# Editing a minibinder against a YfiR family protein

The target is a YfiR family protein from an unclassified Rhizobacter: MNRSTLPVLRPPSRRLAALACAAACAWVPAARADDAEQKATLVFNLLLFIDWPTDVLPPQAPSLALCIDRASPLRPAVQALDGRIVRHWRLDVRDLASAGSWSACHAVLLDSPSNAPERPPVGTLLIADGDAAPSVQAAVVLHRTGERVVFDIDLATVRQSRLQVSSKLLRVAHRVSE

We start from this 70-residue minibinder: MSEKKNEYGLDPEEAKDVFYFFYEMWKAKQRSQGKEPLLEDFMEFYRELFAEDEEEYEKFLEELEKEEAQ

This is the structural model for those sequences.
Amino acid sequence: MNRSTLPVLRPPSRRLAALACAAACAWVPAARADDAEQKATLVFNLLLFIDWPTDVLPPQAPSLALCIDRASPLRPAVQALDGRIVRHWRLDVRDLASAGSWSACHAVLLDSPSNAPERPPVGTLLIADGDAAPSVQAAVVLHRTGERVVFDIDLATVRQSRLQVSSKLLRVAHRVSE
Amino acid sequence: MSEKKNEYGLDPEEAKDVFYFFYEMWKAKQRSQGKEPLLEDFMEFYRELFAEDEEEYEKFLEELEKEEAQ
Repeated sequence: MNRSTLPVLRPPSRRLAALACAAACAWVPAARADDAEQKATLVFNLLLFIDWPTDVLPPQAPSLALCIDRASPLRPAVQALDGRIVRHWRLDVRDLASAGSWSACHAVLLDSPSNAPERPPVGTLLIADGDAAPSVQAAVVLHRTGERVVFDIDLATVRQSRLQVSSKLLRVAHRVSE
Repeated sequence: MSEKKNEYGLDPEEAKDVFYFFYEMWKAKQRSQGKEPLLEDFMEFYRELFAEDEEEYEKFLEELEKEEAQ
């Protein structure tokens, strides 16, 4: 017991930095990933760091529903995420139907202002992109800065939707508002 | 059950994808603040970011050392 609890007091920080540099240079996916692929990848990673109420998305649920309009320009890239694992859940990409189906969605990626209810259901993460962003109260807004798609978080909306966002996401969000 | 100790429960391949995600978002944020995104600064940021997952951080360091030895 005594020796097995020895703390790591002498980390080789310089070797860590050198390895990370080499790894970063070794493989960058082809720079032909467009906006849609960047947005889809960003959305997938965001979902890893969101907590839903357990009555909305229990740990034993078979899937996490991500809803997007059939006509969305992002649909092909987002559809490629279908079936991937998000923590305990299989990602289930669904067509965003009439407003009544939003309660079946754990996340909605919206790129048109004409589809939003005034207020998303409790337990639904609303992610707004493009023309949808100015006309909805979204928890997350996607936008470009330079060559990179980034995200903003509205904590008031997160709280209102009864979701929780990991502080890790807040540290790398482009903007956090209250 | 180590996977239930936190909300992430990442395996090594997932940890790599998460590392890259945070690196890209962090770089964009640095540039928006007029800062040059140096990898050394990201490594310090990333270490701090996952400090509450101390066991996973130590495993990450071990994997880096093993890859350098090869």

The target offers a hydrophobic patch, including L42, F49, F151, L169 and V172, bordered by positively charged R148, K168 and R171. The binder's first helix covers the patch with F21, F22 and M25, while its second helix and the following loop meet target K168 and R171.

Every structure and verdict here comes from computation, with nothing measured. We compare each candidate with the baseline, the best design so far.

## E24F + F45Y

This variant shows poorer predicted binding. In helix 1, F24 still touches target R148 but cannot form glutamate's salt bridge. In helix 2, Y45 keeps the contacts with target R171 and V172. The lost charge pair is a plausible cause, although the pose also shifts.

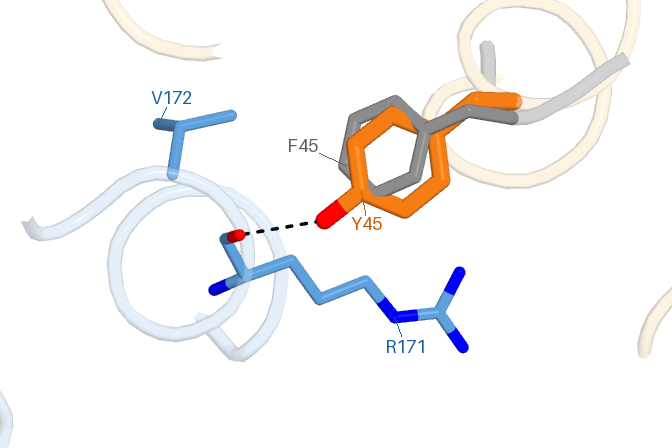
F45Y beside target R171 and V172, with the old side chain gray, the new one orange and target residues blue. Only one of the repeated predictions is pictured each time, with dashes for its possible hydrogen bonds; a bond that most other predictions lack is treated as absent in the text.

## Y8I + D17Q + F50E + L61M

If the binder takes on these edits, its engagement will likely be roughly preserved. Loop residue 8 leaves target F49 and K168, and loop residue 50 trades target K168 for L16. In the shifted pose, Q17 reaches target F44 and F21 reaches target F49, perhaps compensating. We keep the starting baseline.

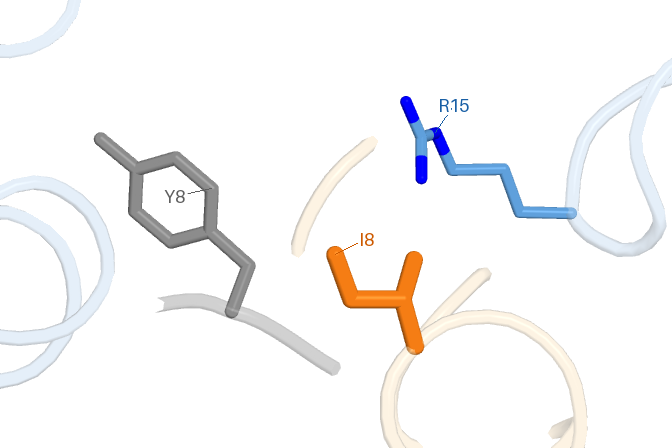
Y8I near target R15, with the old binder overlaid on the new pose.

## S32Y + L64W

For this pair, the computed verdict is about neutral for binding. The larger Y32 in helix 1 rests against target H174, which serine only grazes, while position 64 in helix 3 stays off the interface. The pose moves without evident benefit, and neither edit is kept.

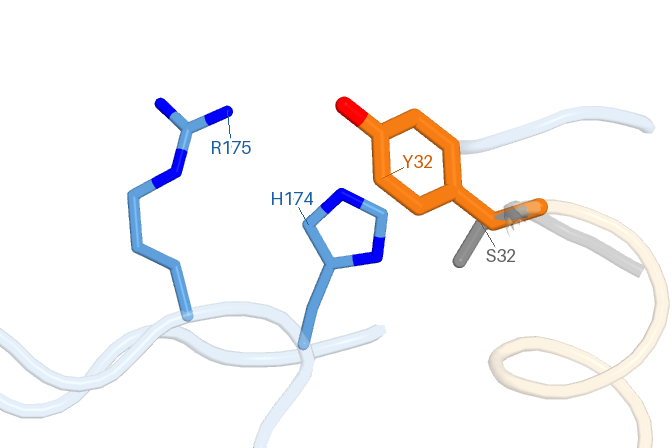
S32Y beside target H174 and R175.

## Y8L + K29I + F45W + E68K

The predicted effect on the binder's hold: looser. I29 touches target V172 but lacks lysine's amine, and the hydrogen bonds to the target backbone at R171 and A173 disappear. As the pose shifts, L8 loses target K168 and W45 loses target R171. Any of these losses could contribute.

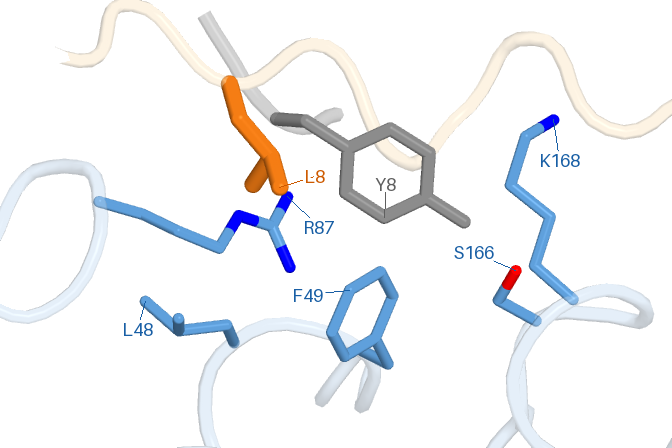
Y8L among target L48, F49, R87, S166 and K168.

## D17N + F19G + F21W + E44K

Due to these edits, the modelled interaction is reinforced. W21 meets the same target residues as phenylalanine, L42, N45, F151 and L169, and its larger ring may fill that space better. The other edited residues make no steady contact.

The pose also adjusts: binder Y8 gains target L48 and a backbone hydrogen bond with target R87, and binder L10 gains target F44. No edit earns the credit alone, and all four enter the baseline.

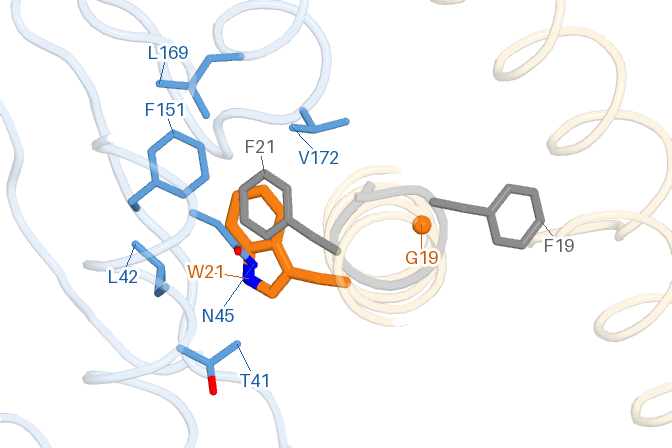
F21W and F19G, with target T41, L42, N45, F151, L169 and V172.

## D11T + E56Y

This variant shows better predicted binding. Neither loop position 11 nor position 56 in helix 3 has a steady target contact before or after, so direct contacts offer no explanation. Elsewhere, binder L49 gains a backbone hydrogen bond to target K168 and binder F50 reaches target F49, while contacts with target F44 and R84 lapse. Both edits carry forward.

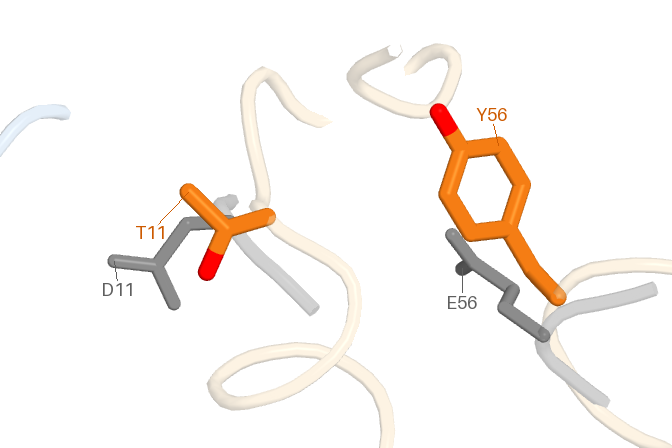
D11T and E56Y, with no target residue near enough to draw.

## K5R + Y57V + K59A + E62K

With these edits, engagement will likely be enhanced. In the opening loop, R5 lies against target I85, where lysine has no steady partner. Binder L10 regains target F44, and binder E14 regains a salt bridge with target R84. Arginine may help seat the loop, although the three helix 3 edits could act indirectly. This becomes the baseline.

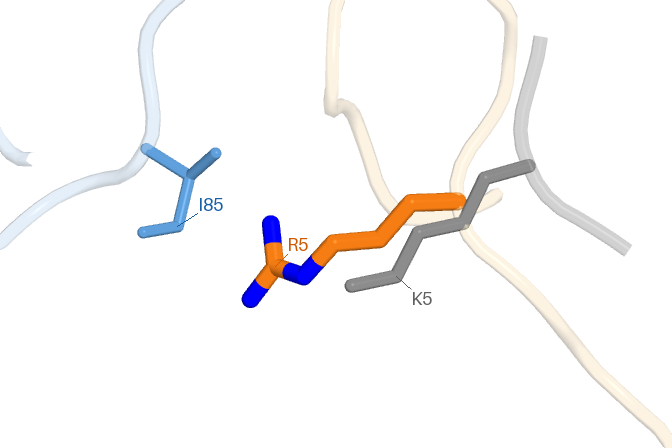
K5R beside target I85.

## R5N + Y8Q + E14Y + W26Y

The computed verdict here is destabilizing for binding. N5 loses target I85, Q8 gives up target L48, F49 and the backbone bond to R87, and uncharged Y14 cannot form a salt bridge with target R84. Position 26 only brushes target V172 either way. The binder's N-terminal region appears to lose its footing.

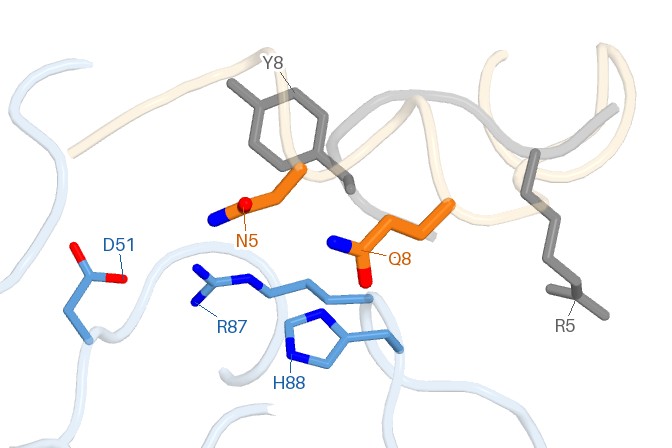
Y8Q and R5N near target D51, R87 and H88, with the old binder overlaid on the new pose.

## Y8F + W21F + E24Q + A28N

The expected effect is a looser hold. The smaller F21 no longer reaches target F151, and neutral Q24 loses the salt bridge to target R148. F8 trades target L48 and R87 for K168. New contacts from N28 to target R148 and V150 apparently fail to compensate.

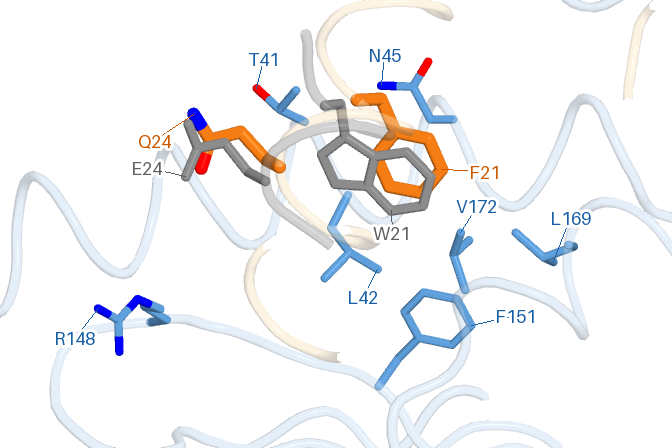
W21F and E24Q, with target residues including L42, N45, R148, F151 and L169.

## F22L + F50Y

Due to this pair, the predicted interaction is undermined. Both positions lose target F49, though L22 keeps target V172 and Y50 keeps target K168. That lysine also loses its hydrogen bond with binder L49 and salt bridge with binder E52. Even conservative edits seem able to disturb this aromatic cluster.

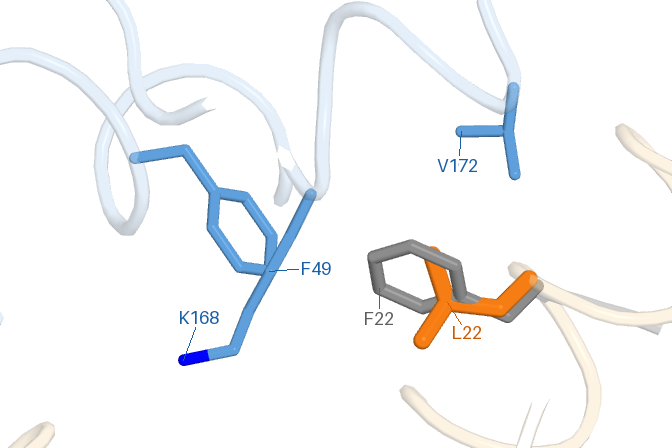
F22L beside target F49, K168 and V172.

## G9M + K29G + E48M + F50E

This candidate shows poorer binding in the prediction. E50 gains a salt bridge with target K168 but loses target F49, and G29 has no side chain to bond with target A173. M9 reaches target R87 and H88 while neighbouring Y8 loses its backbone bond; M48 makes no steady contact. The losses seem to outweigh the new charge pair.

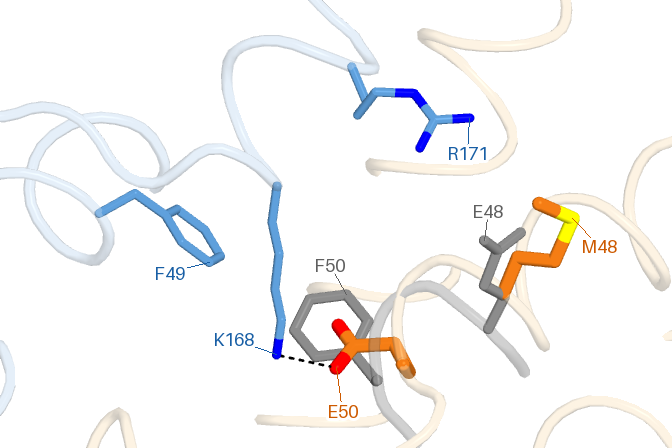
F50E and E48M, with target F49, K168 and R171.

## G9Q + F22D + W26M + F50T

If the binder takes on this set, engagement will likely be severely impaired. No reliable pose emerges, so we cannot assign new contacts. In the baseline, F22 sits against target F49 and V172, a hydrophobic setting where aspartate's charge is probably costly. Removing three aromatic side chains might also disturb the binder's fold.

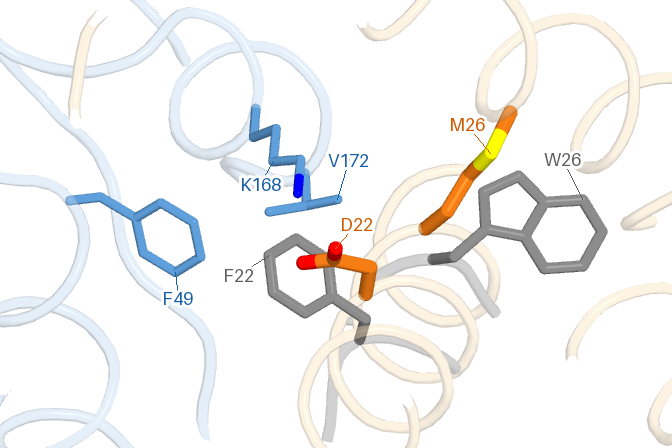
F22D and W26M, with target F49, K168 and V172.

## G9K + F50T

The modelled verdict for this variant: destabilizing for binding. The short T50 loses target F49 and K168, and K9 finds no steady partner. The pose shifts, with binder R5 leaving target I85 and binder Y8 leaving target L48 and F49. Lost packing or the loss of glycine's flexibility could be responsible.

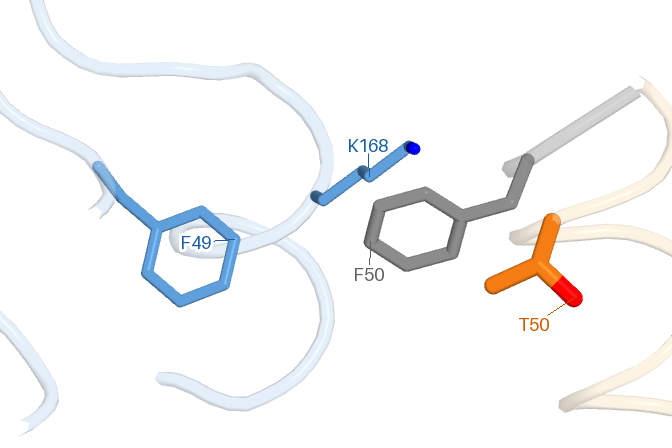
F50T beside target F49 and K168.

## V18M + F45R + L49H + F50M

The predicted hold is neither appreciably tighter nor looser. R45 leaves target R171 and V172, while H49 loses target K168 but hydrogen-bonds to R171. M50 keeps only target K168, and M18 in helix 1 picks up target F49. These exchanges may balance out, and the baseline stays.

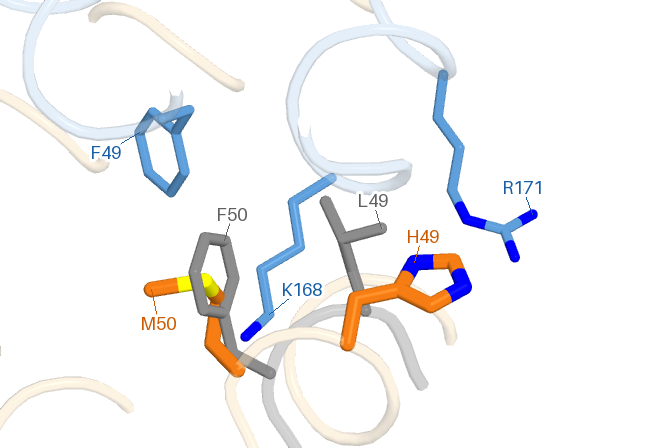
L49H and F50M beside target F49, K168 and R171.

## R5H + V18A + A28V + F50H

Due to these edits, the computed interaction is undermined. H5 loses target I85, H50 keeps target F49 but loses K168, and A18 only skims target N45. V28 adds packing against target T145, R148 and V150, apparently too little to offset the loop losses.

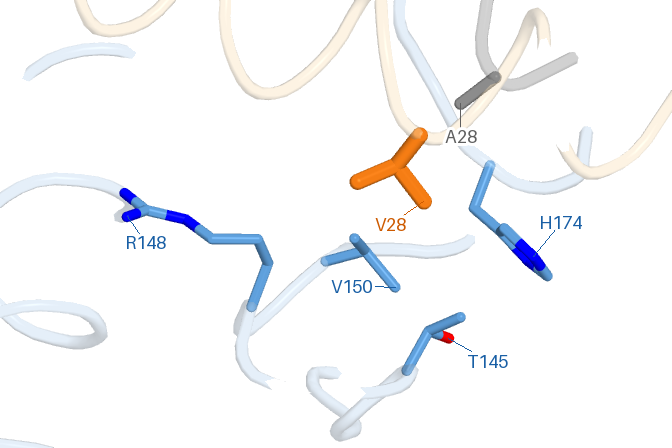
A28V among target T145, R148, V150 and H174.

## What this target wants from a binder

The best design comes from the K5R + Y57V + K59A + E62K candidate, which also carries D17N + F19G + F21W + E44K and D11T + E56Y. Its interface is confidently modelled, and its predicted binding is far better than the starting design's.

Its sequence is: MSEKRNEYGLTPEEAKNVGYWFYEMWKAKQRSQGKEPLLEDFMKFYRELFAEDEEYVEAFLKELEKEEAQ

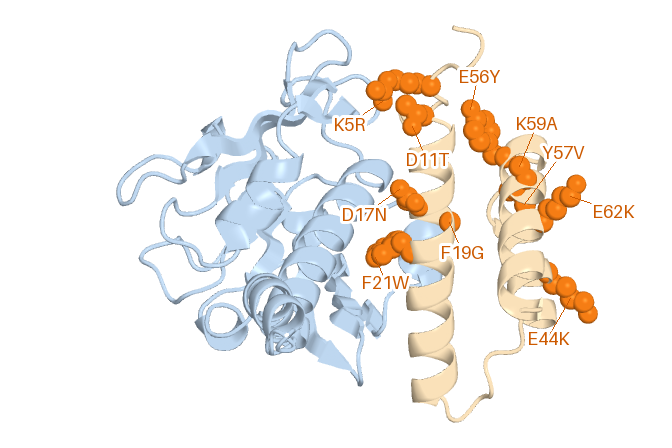
The final complex, with the target pale blue, the binder pale orange and side chains that differ from the start as orange spheres.

Because edits always come in groups, preferences at single positions are inferences. The predictions favor a hydrophobic centre: a large aromatic at binder position 21 against target L42, F151 and L169, with F22 and M25 alongside. Around it, they favor acidic E24 opposite target R148 and a hydrogen-bond donor, K29, opposite the backbone of target A173.

They also favor keeping the binder's R5, Y8, G9, L10 and E14 together along target F44, L48 and the stretch from R84 to R87. Binder F45, L49, F50 and E52 cover target K168 and R171, with some latitude: positions 45, 49 and 50 can change without clear predicted cost in candidates that gain other contacts.

The predictions argue against charge in the hydrophobic centre, against stripping packing from target F49 without replacement, and against giving up the polar contacts of binder positions 24 and 29.